Engineer: A phenylalanine beside a tyrosine stands out on one helix of our target, an archaeal DUF3303 domain-containing protein. The target sequence is: MRIYVYDVKAEHSSNPRRVKFFKELFGYAYKWKNKEGKTLKGQKLGLVDFYGCDRAGDSAILVQDEHAEVFNAFFKKYKDIVKCRVFVVVEEENI

The starting design, a 65-residue helical minibinder, is: NLEERAKEVIRQAGSDPREQIRVLQAEIDELRRQRDDDNAGEVDNIIDVLQWQKDLPETILAERQ

This is the structural model for those sequences.
């Protein structure tokens, strides 16, 4: 298992790609109307939903090792606005 | 329902980028066949997500060449 600890670079806090980064990683709720005009709700899935990731904190996610290549590619896509450190988790202890 | 099916599709593909692309494209194609006036909004949103999810394994394969 790996922990990805990320942070949006301060100089990019207003960059429109910041919102896109969070939407792609975590998904977002949306609404749509069927042909009868009834409002329906849905969830647009993010990477963490597809790959079953846990959150380890506000800016930290736990990724299974078999999914690391996908997440590495994702954070590389956003490396201009997001800094990320990746740690291989040897053991998790509850204190 | 369609969202849970999409999650199952990627779970079945495992970690192989080629299989991920194949399975995601197959689900997109099936959703296009099932699209109608009653489900168009949900189907279109799920297709958008699947297209985006397919871009990452495609990028991984392109970098390996």
């Amino acid at each position: 298992m790996r922990i990805y600890v990320y942070d949006v670079k301060a100089e990019h806090s207003s960059n429109p790609r910041r919102v896109k980064f969070f939407k792609e990683l975590f998904g977002y709720a949306y609404k749509w109307k069927n042909k009868e005009g009834k409002t329906l709700k849905g969830q647009k899935l993010g990477l963490v939903d597809f790959y079953g990731c846990d959150r380890a904190g506000d800016s930290a996610i736990l990724v299974q090792d078999e999914h690391a290549e996908v997440f590495n590619a994702f954070f590389k896509k956003y490396k201009d606005i997001v800094k990320c450190r990746v740690f291989v988790v040897v053991e998790e202890e509850n204190i | 329902n369609l969202e849970e099916r999409a999650k199952e599709v990627i779970r079945q593909a495992g970690s192989d980028p080629r299989e991920q692309i194949r399975v995601l494209q197959a689900e997109i194609d099936e959703l296009r066949r099932q699209r109608d006036d009653d489900n168009a909004g949900e189907v279109d949103n799920i297709i958008d997500v699947l297209q985006w999810q397919k871009d990452l394994p495609e990028t991984i394969l392109a970098e390996r060449q």

Analyst: Every structure and effect on binding here is a computed estimate, untested by experiment. Each mutant is compared with the parent sequence, the best design so far.

Engineer: Would Ile60Met, in the binder's third helix, make the binder better?

Analyst: The starting design has no reliable pose, so Ile60 has no assignable partners. Probably not; it looks worse. The mutant is also unplaced, so contacts cannot explain why.

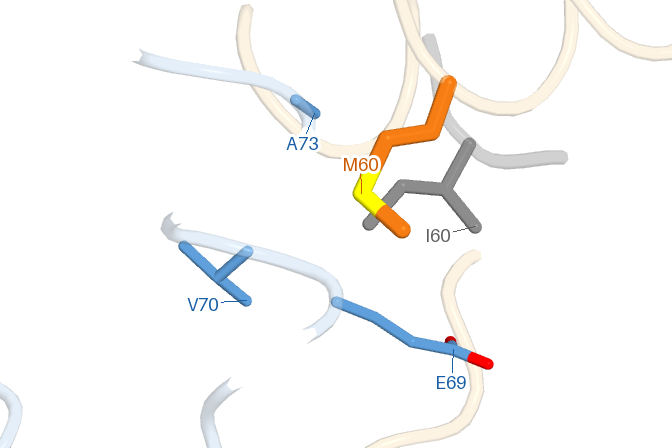
Ile60Met near target Glu69, Val70 and Ala73, with the old side chain gray, the new one orange and target residues blue. In every panel, a dashed line is a polar contact in that particular model; the text counts only contacts that most of the models share.

Engineer: Should Asp37Tyr, in a loop, and Glu42Arg, in helix 3, go into the affinity-maturation round?

Analyst: Neither original residue has known contacts. No; the pair is predicted to undermine binding. Trading two acids for an aromatic and a base leaves the pose unresolved.

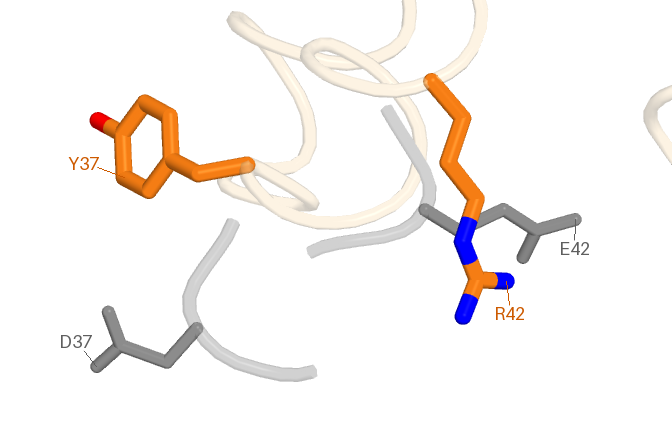
Asp37Tyr and Glu42Arg, with the old binder laid onto the new pose and no target residue close enough to draw.

Engineer: Quick sanity check on Gln20Glu in helix 2 with Glu42Asp: gain, loss, or wash?

Analyst: Again there are no starting contacts to consult. A predicted loss. The mutant adds negative charge and shortens an acid, but no dependable pose emerges to explain it.

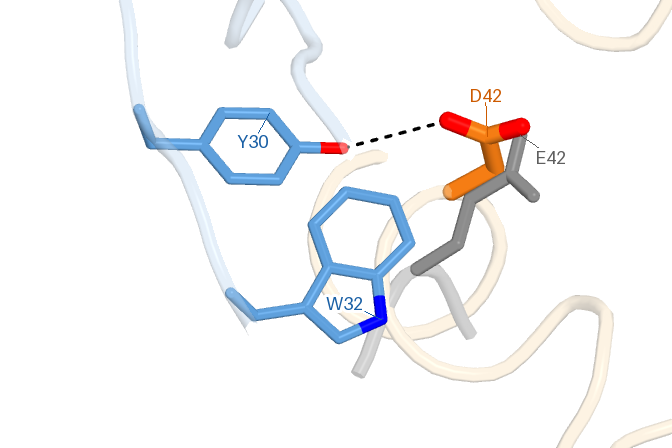
Glu42Asp with target Tyr30 and Trp32.

Engineer: Do Ile10Lys in helix 1 and Glu63Gly in helix 3 make this a better binder?

Analyst: Their original partners are undefined. No, a worse one is predicted, still without a settled pose. Charging a hydrophobic position or loosening a helix with glycine could each hurt.

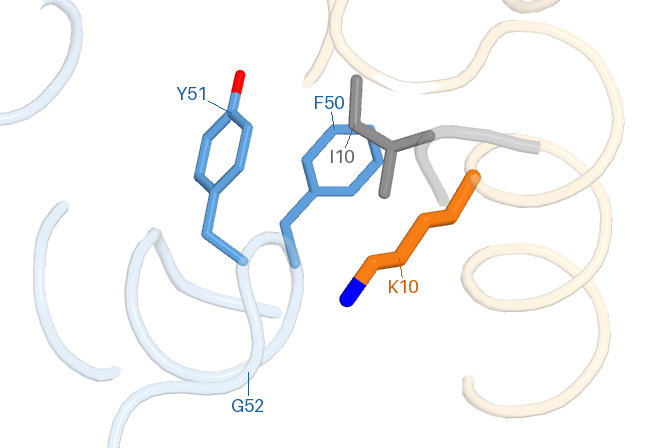
Ile10Lys with target Phe50, Tyr51 and Gly52.

Engineer: How does Ala6Tyr with Arg64Thr, near opposite ends of the binder, fare against the parent sequence?

Analyst: Neither helical position has established contacts. It fares worse in the predictions, and its placement stays too uncertain to suggest a cause.

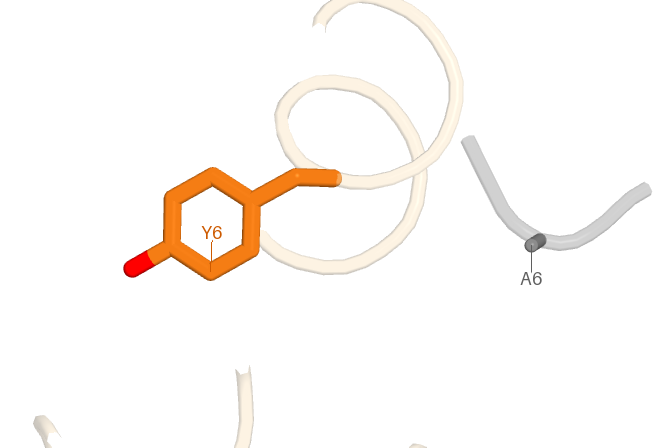
Ala6Tyr, with the old binder overlaid on the new pose and no target residue within drawing distance.

Engineer: Does Val49Ser with Trp52Ile, both in helix 3, lose or gain affinity?

Analyst: The valine and tryptophan have no assignable partners. The mutant gains predicted affinity and becomes the parent sequence. A credible pose appears, with Ser49 against target Lys44 and Phe50, and Ile52 against target Glu24. Smaller side chains may let the helix approach the target, though neither substitution can be credited alone.

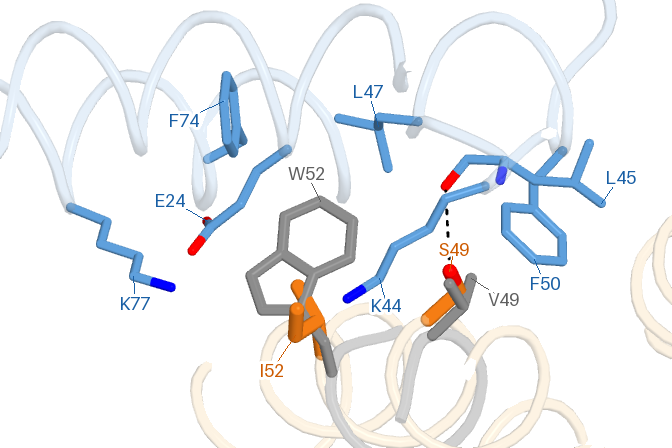
Val49Ser and Trp52Ile amid target residues including Glu24, Lys44 and Phe50.

Engineer: Would Leu56Met make the binder better?

Analyst: Leu56, in helix 3, nestles among target Leu47, Val70, Ala73 and Phe74. Probably not; it looks worse. Methionine keeps only Val70 and Phe74, suggesting that branched leucine fills this hydrophobic patch better than a flexible, unbranched chain.

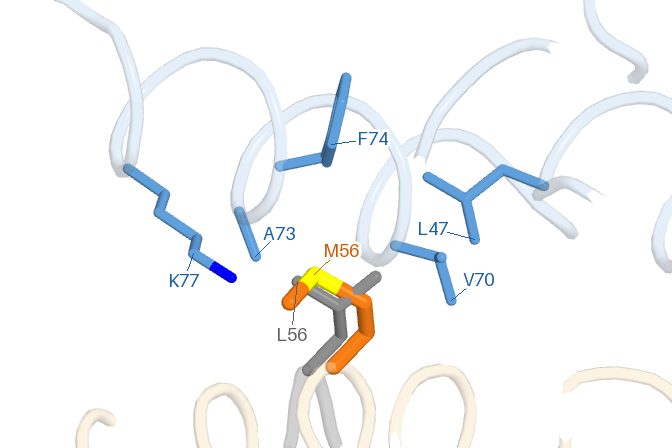
Leu56Met with target Leu47, Val70, Ala73, Phe74 and Lys77.

Engineer: Should Leu56Asp go into the affinity-maturation round?

Analyst: It replaces the same leucine on the same patch. No; it is predicted to undermine binding severely. The pose becomes unreliable, plausibly because burying a carboxylate among nonpolar side chains strips away its water without compensation.

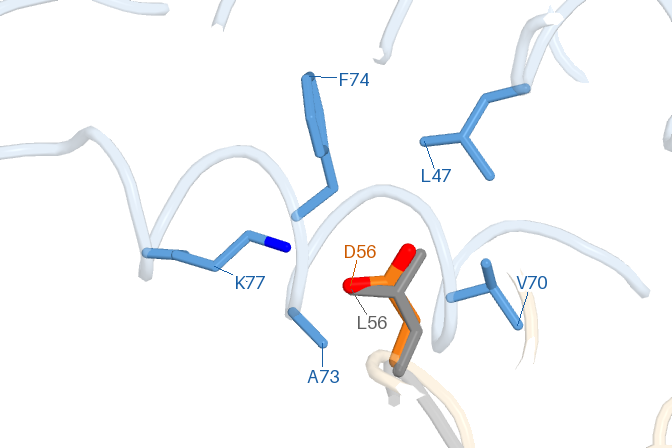
Leu56Asp with target Leu47, Val70, Ala73, Phe74 and Lys77.

Engineer: Quick check on Asp48Val: gain, loss, or wash?

Analyst: Asp48, in helix 3, rests against target Lys44 and forms a salt bridge with it. A predicted loss, with no clear pose remaining. Valine cannot pair with lysine's positive charge, which probably matters here.

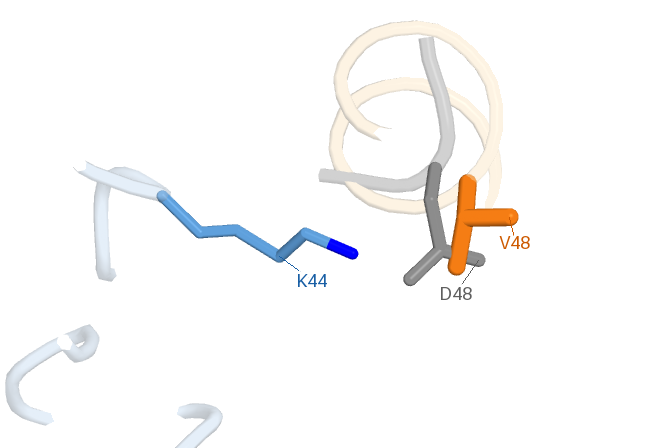
Asp48Val with target Lys44.

Engineer: Do Ser49Thr and Gln53Glu make this a better binder?

Analyst: Along helix 3, Ser49 meets target Lys44 and Phe50, while Gln53 lies against target Leu47 and Phe50. No, a far worse one is predicted, lacking a trustworthy pose. Threonine restores valine-like branching, and glutamate brings charge to a nonpolar surface; either could be responsible.

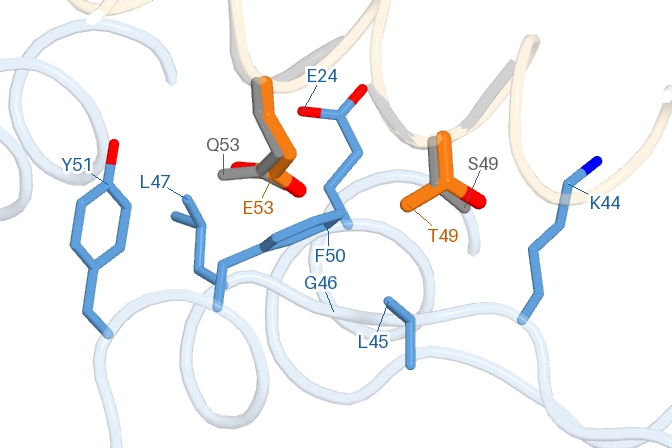
Ser49Thr and Gln53Glu amid target residues including Lys44, Leu47 and Phe50.

Engineer: How does Asp48Gln with Ser49Gly fare against the parent sequence?

Analyst: Both original residues touch target Lys44, and the serine also reaches target Phe50. It fares worse in the predictions, and the pose turns uncertain. The missing charge or glycine's tendency to destabilize helices may contribute.

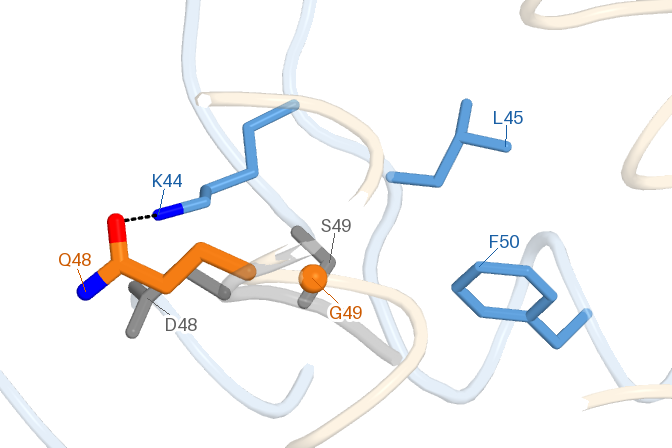
Asp48Gln and Ser49Gly with target Lys44, Leu45 and Phe50.

Engineer: Does Gln20Ala lose or gain affinity?

Analyst: Gln20, in helix 2, only grazes target Tyr51 and Val70. The mutant loses a great deal of predicted affinity and can no longer be placed reliably. Such light contacts do not explain so large a drop.

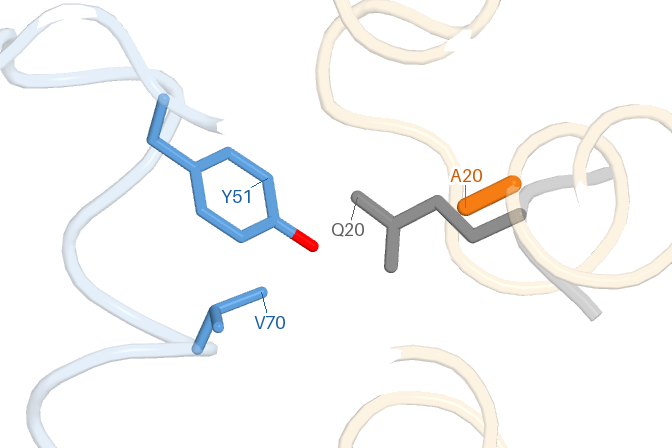
Gln20Ala with target Tyr51 and Val70.

Engineer: Would Ser15Thr make the binder better?

Analyst: Ser15, in the loop after helix 1, sits against target Glu66. Probably, yes, so it joins the parent sequence. Threonine keeps the same partner, leaving the gain unexplained by contacts; its extra methyl might improve the fit or steady the loop.

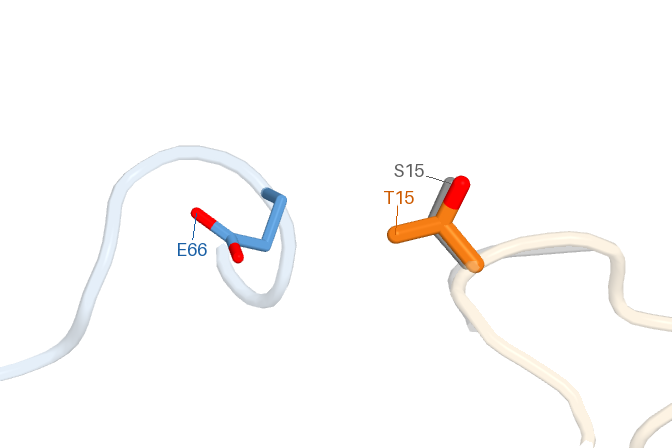
Ser15Thr with target Glu66.

Engineer: Should Ile10Leu and Asp48Asn go into the affinity-maturation round?

Analyst: Ile10 leans on target Phe50 and Tyr51, and Asp48 pairs with target Lys44. No; together they are expected to undermine binding badly, and no firm pose survives. Both look conservative, but leucine changes the shape facing the aromatic rings and asparagine removes the charge. Their effects cannot be separated.

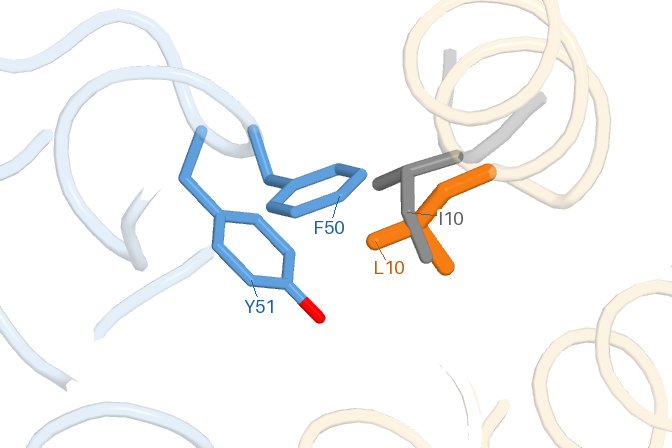
Ile10Leu with target Phe50 and Tyr51.

Engineer: Quick check on Glu63Ile with Arg64Tyr: gain, loss, or wash?

Analyst: At the end of helix 3, Glu63 forms a salt bridge with target Lys76, and Arg64 with target Glu69. A large predicted loss. The placement becomes doubtful, probably because the uncharged replacements cannot maintain either pairing.

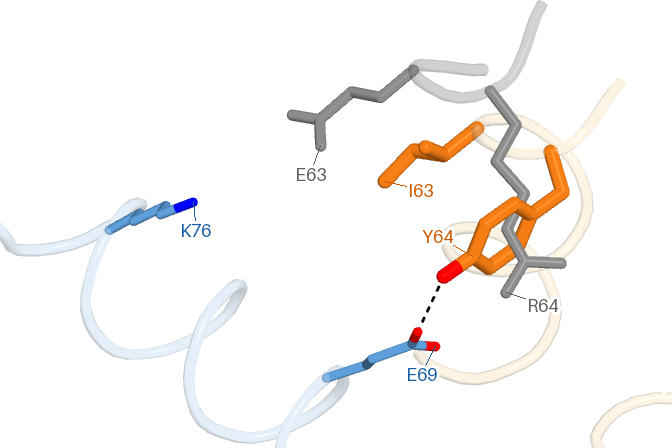
Glu63Ile and Arg64Tyr with target Glu69 and Lys76.

Engineer: Do Asp38Ser and Leu50Phe make this a better binder?

Analyst: Loop residue Asp38 brushes target Trp32 and Lys35, and Leu50 in helix 3 contacts the target's Phe50. No, a worse one is predicted. The serine has no lasting contact, while the new phenylalanine still meets target Phe50. Binder Leu2 and Ala6 pick up target Leu45 and Phe50, respectively, and binder Lys7 leaves target Asp49. Binder Glu3 loses target Leu45 and a hydrogen bond to the target's Gln43 backbone, and approaches the like-charged Asp49. That rearrangement of helix 1 may be the cost.

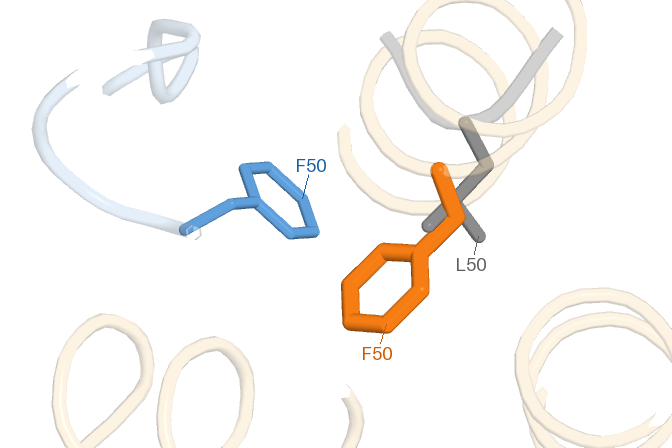
Binder Leu50Phe with the target's Phe50.

Engineer: How does Glu3Asn with Asn45His fare against the parent sequence?

Analyst: Glu3, in helix 1, touches target Gln43 and Leu45 and hydrogen-bonds to the Gln43 backbone; Asn45, in helix 3, rests on target Tyr30. The mutant fares far better in the predictions, and both substitutions are kept. Asn3 retains the hydrogen bond and Leu45, and His45 stays on Tyr30. Binder Ala6 and Lys7 now reach target Phe50, with Lys7 leaving target Asp49. Removing an acid near Asp49 may help helix 1 settle, and histidine's ring may suit the tyrosine, but neither substitution is assessed alone.

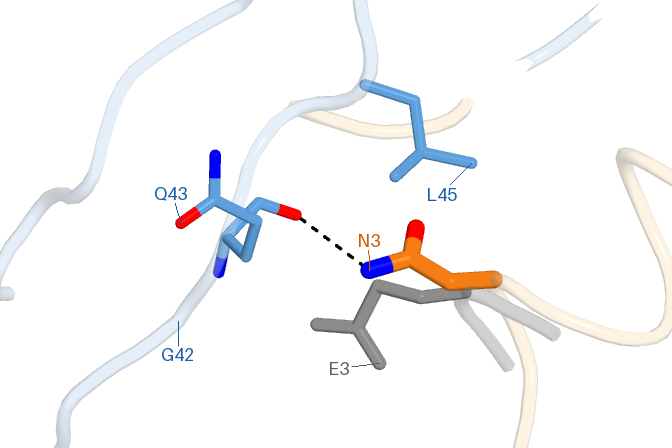
Glu3Asn with target Gly42, Gln43 and Leu45.

Engineer: Which design is best overall?

Analyst: The one carrying Glu3Asn, Ser15Thr, Asn45His, Val49Ser and Trp52Ile, which has a confidently modeled interface and is predicted to bind far better than the start. Its sequence is: NLNERAKEVIRQAGTDPREQIRVLQAEIDELRRQRDDDNAGEVDHIIDSLQIQKDLPETILAERQ

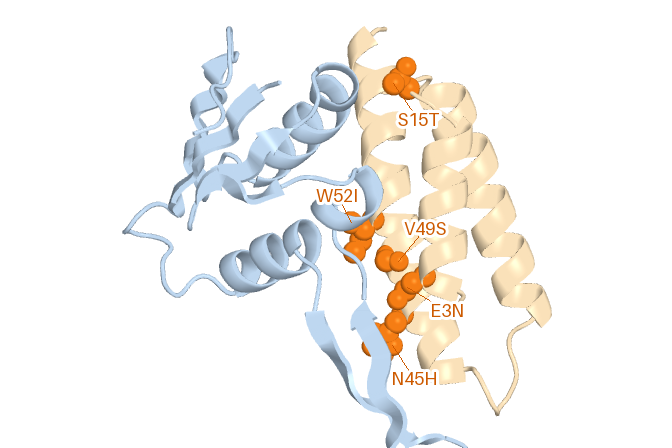
The final complex, with the target pale blue, the binder pale orange and side chains that differ from the start as orange spheres.

Engineer: What does this target want from a binder?

Analyst: The predictions favor a closely fitted nonpolar center. Target Phe50 is surrounded by binder Ala6, Lys7, Ile10, Ser49, Leu50 and Gln53, while binder Leu56 and Ile60 cover the patch around target Val70 and Ala73. Position 56 prefers leucine to methionine, and strongly to aspartate.

Around that center they favor complementary charges, with binder Asp38, Asp48, Glu63 and Arg64 facing target Lys35, Lys44, Lys76 and Glu69, respectively. On the binder they also favor threonine at 15, glutamine at 20, the smaller Ser49 and Ile52 together, and Asn3 with His45. They argue against burying charge in the hydrophobic patch, giving up salt bridges, or assuming that a residue with little contact is safe to trim.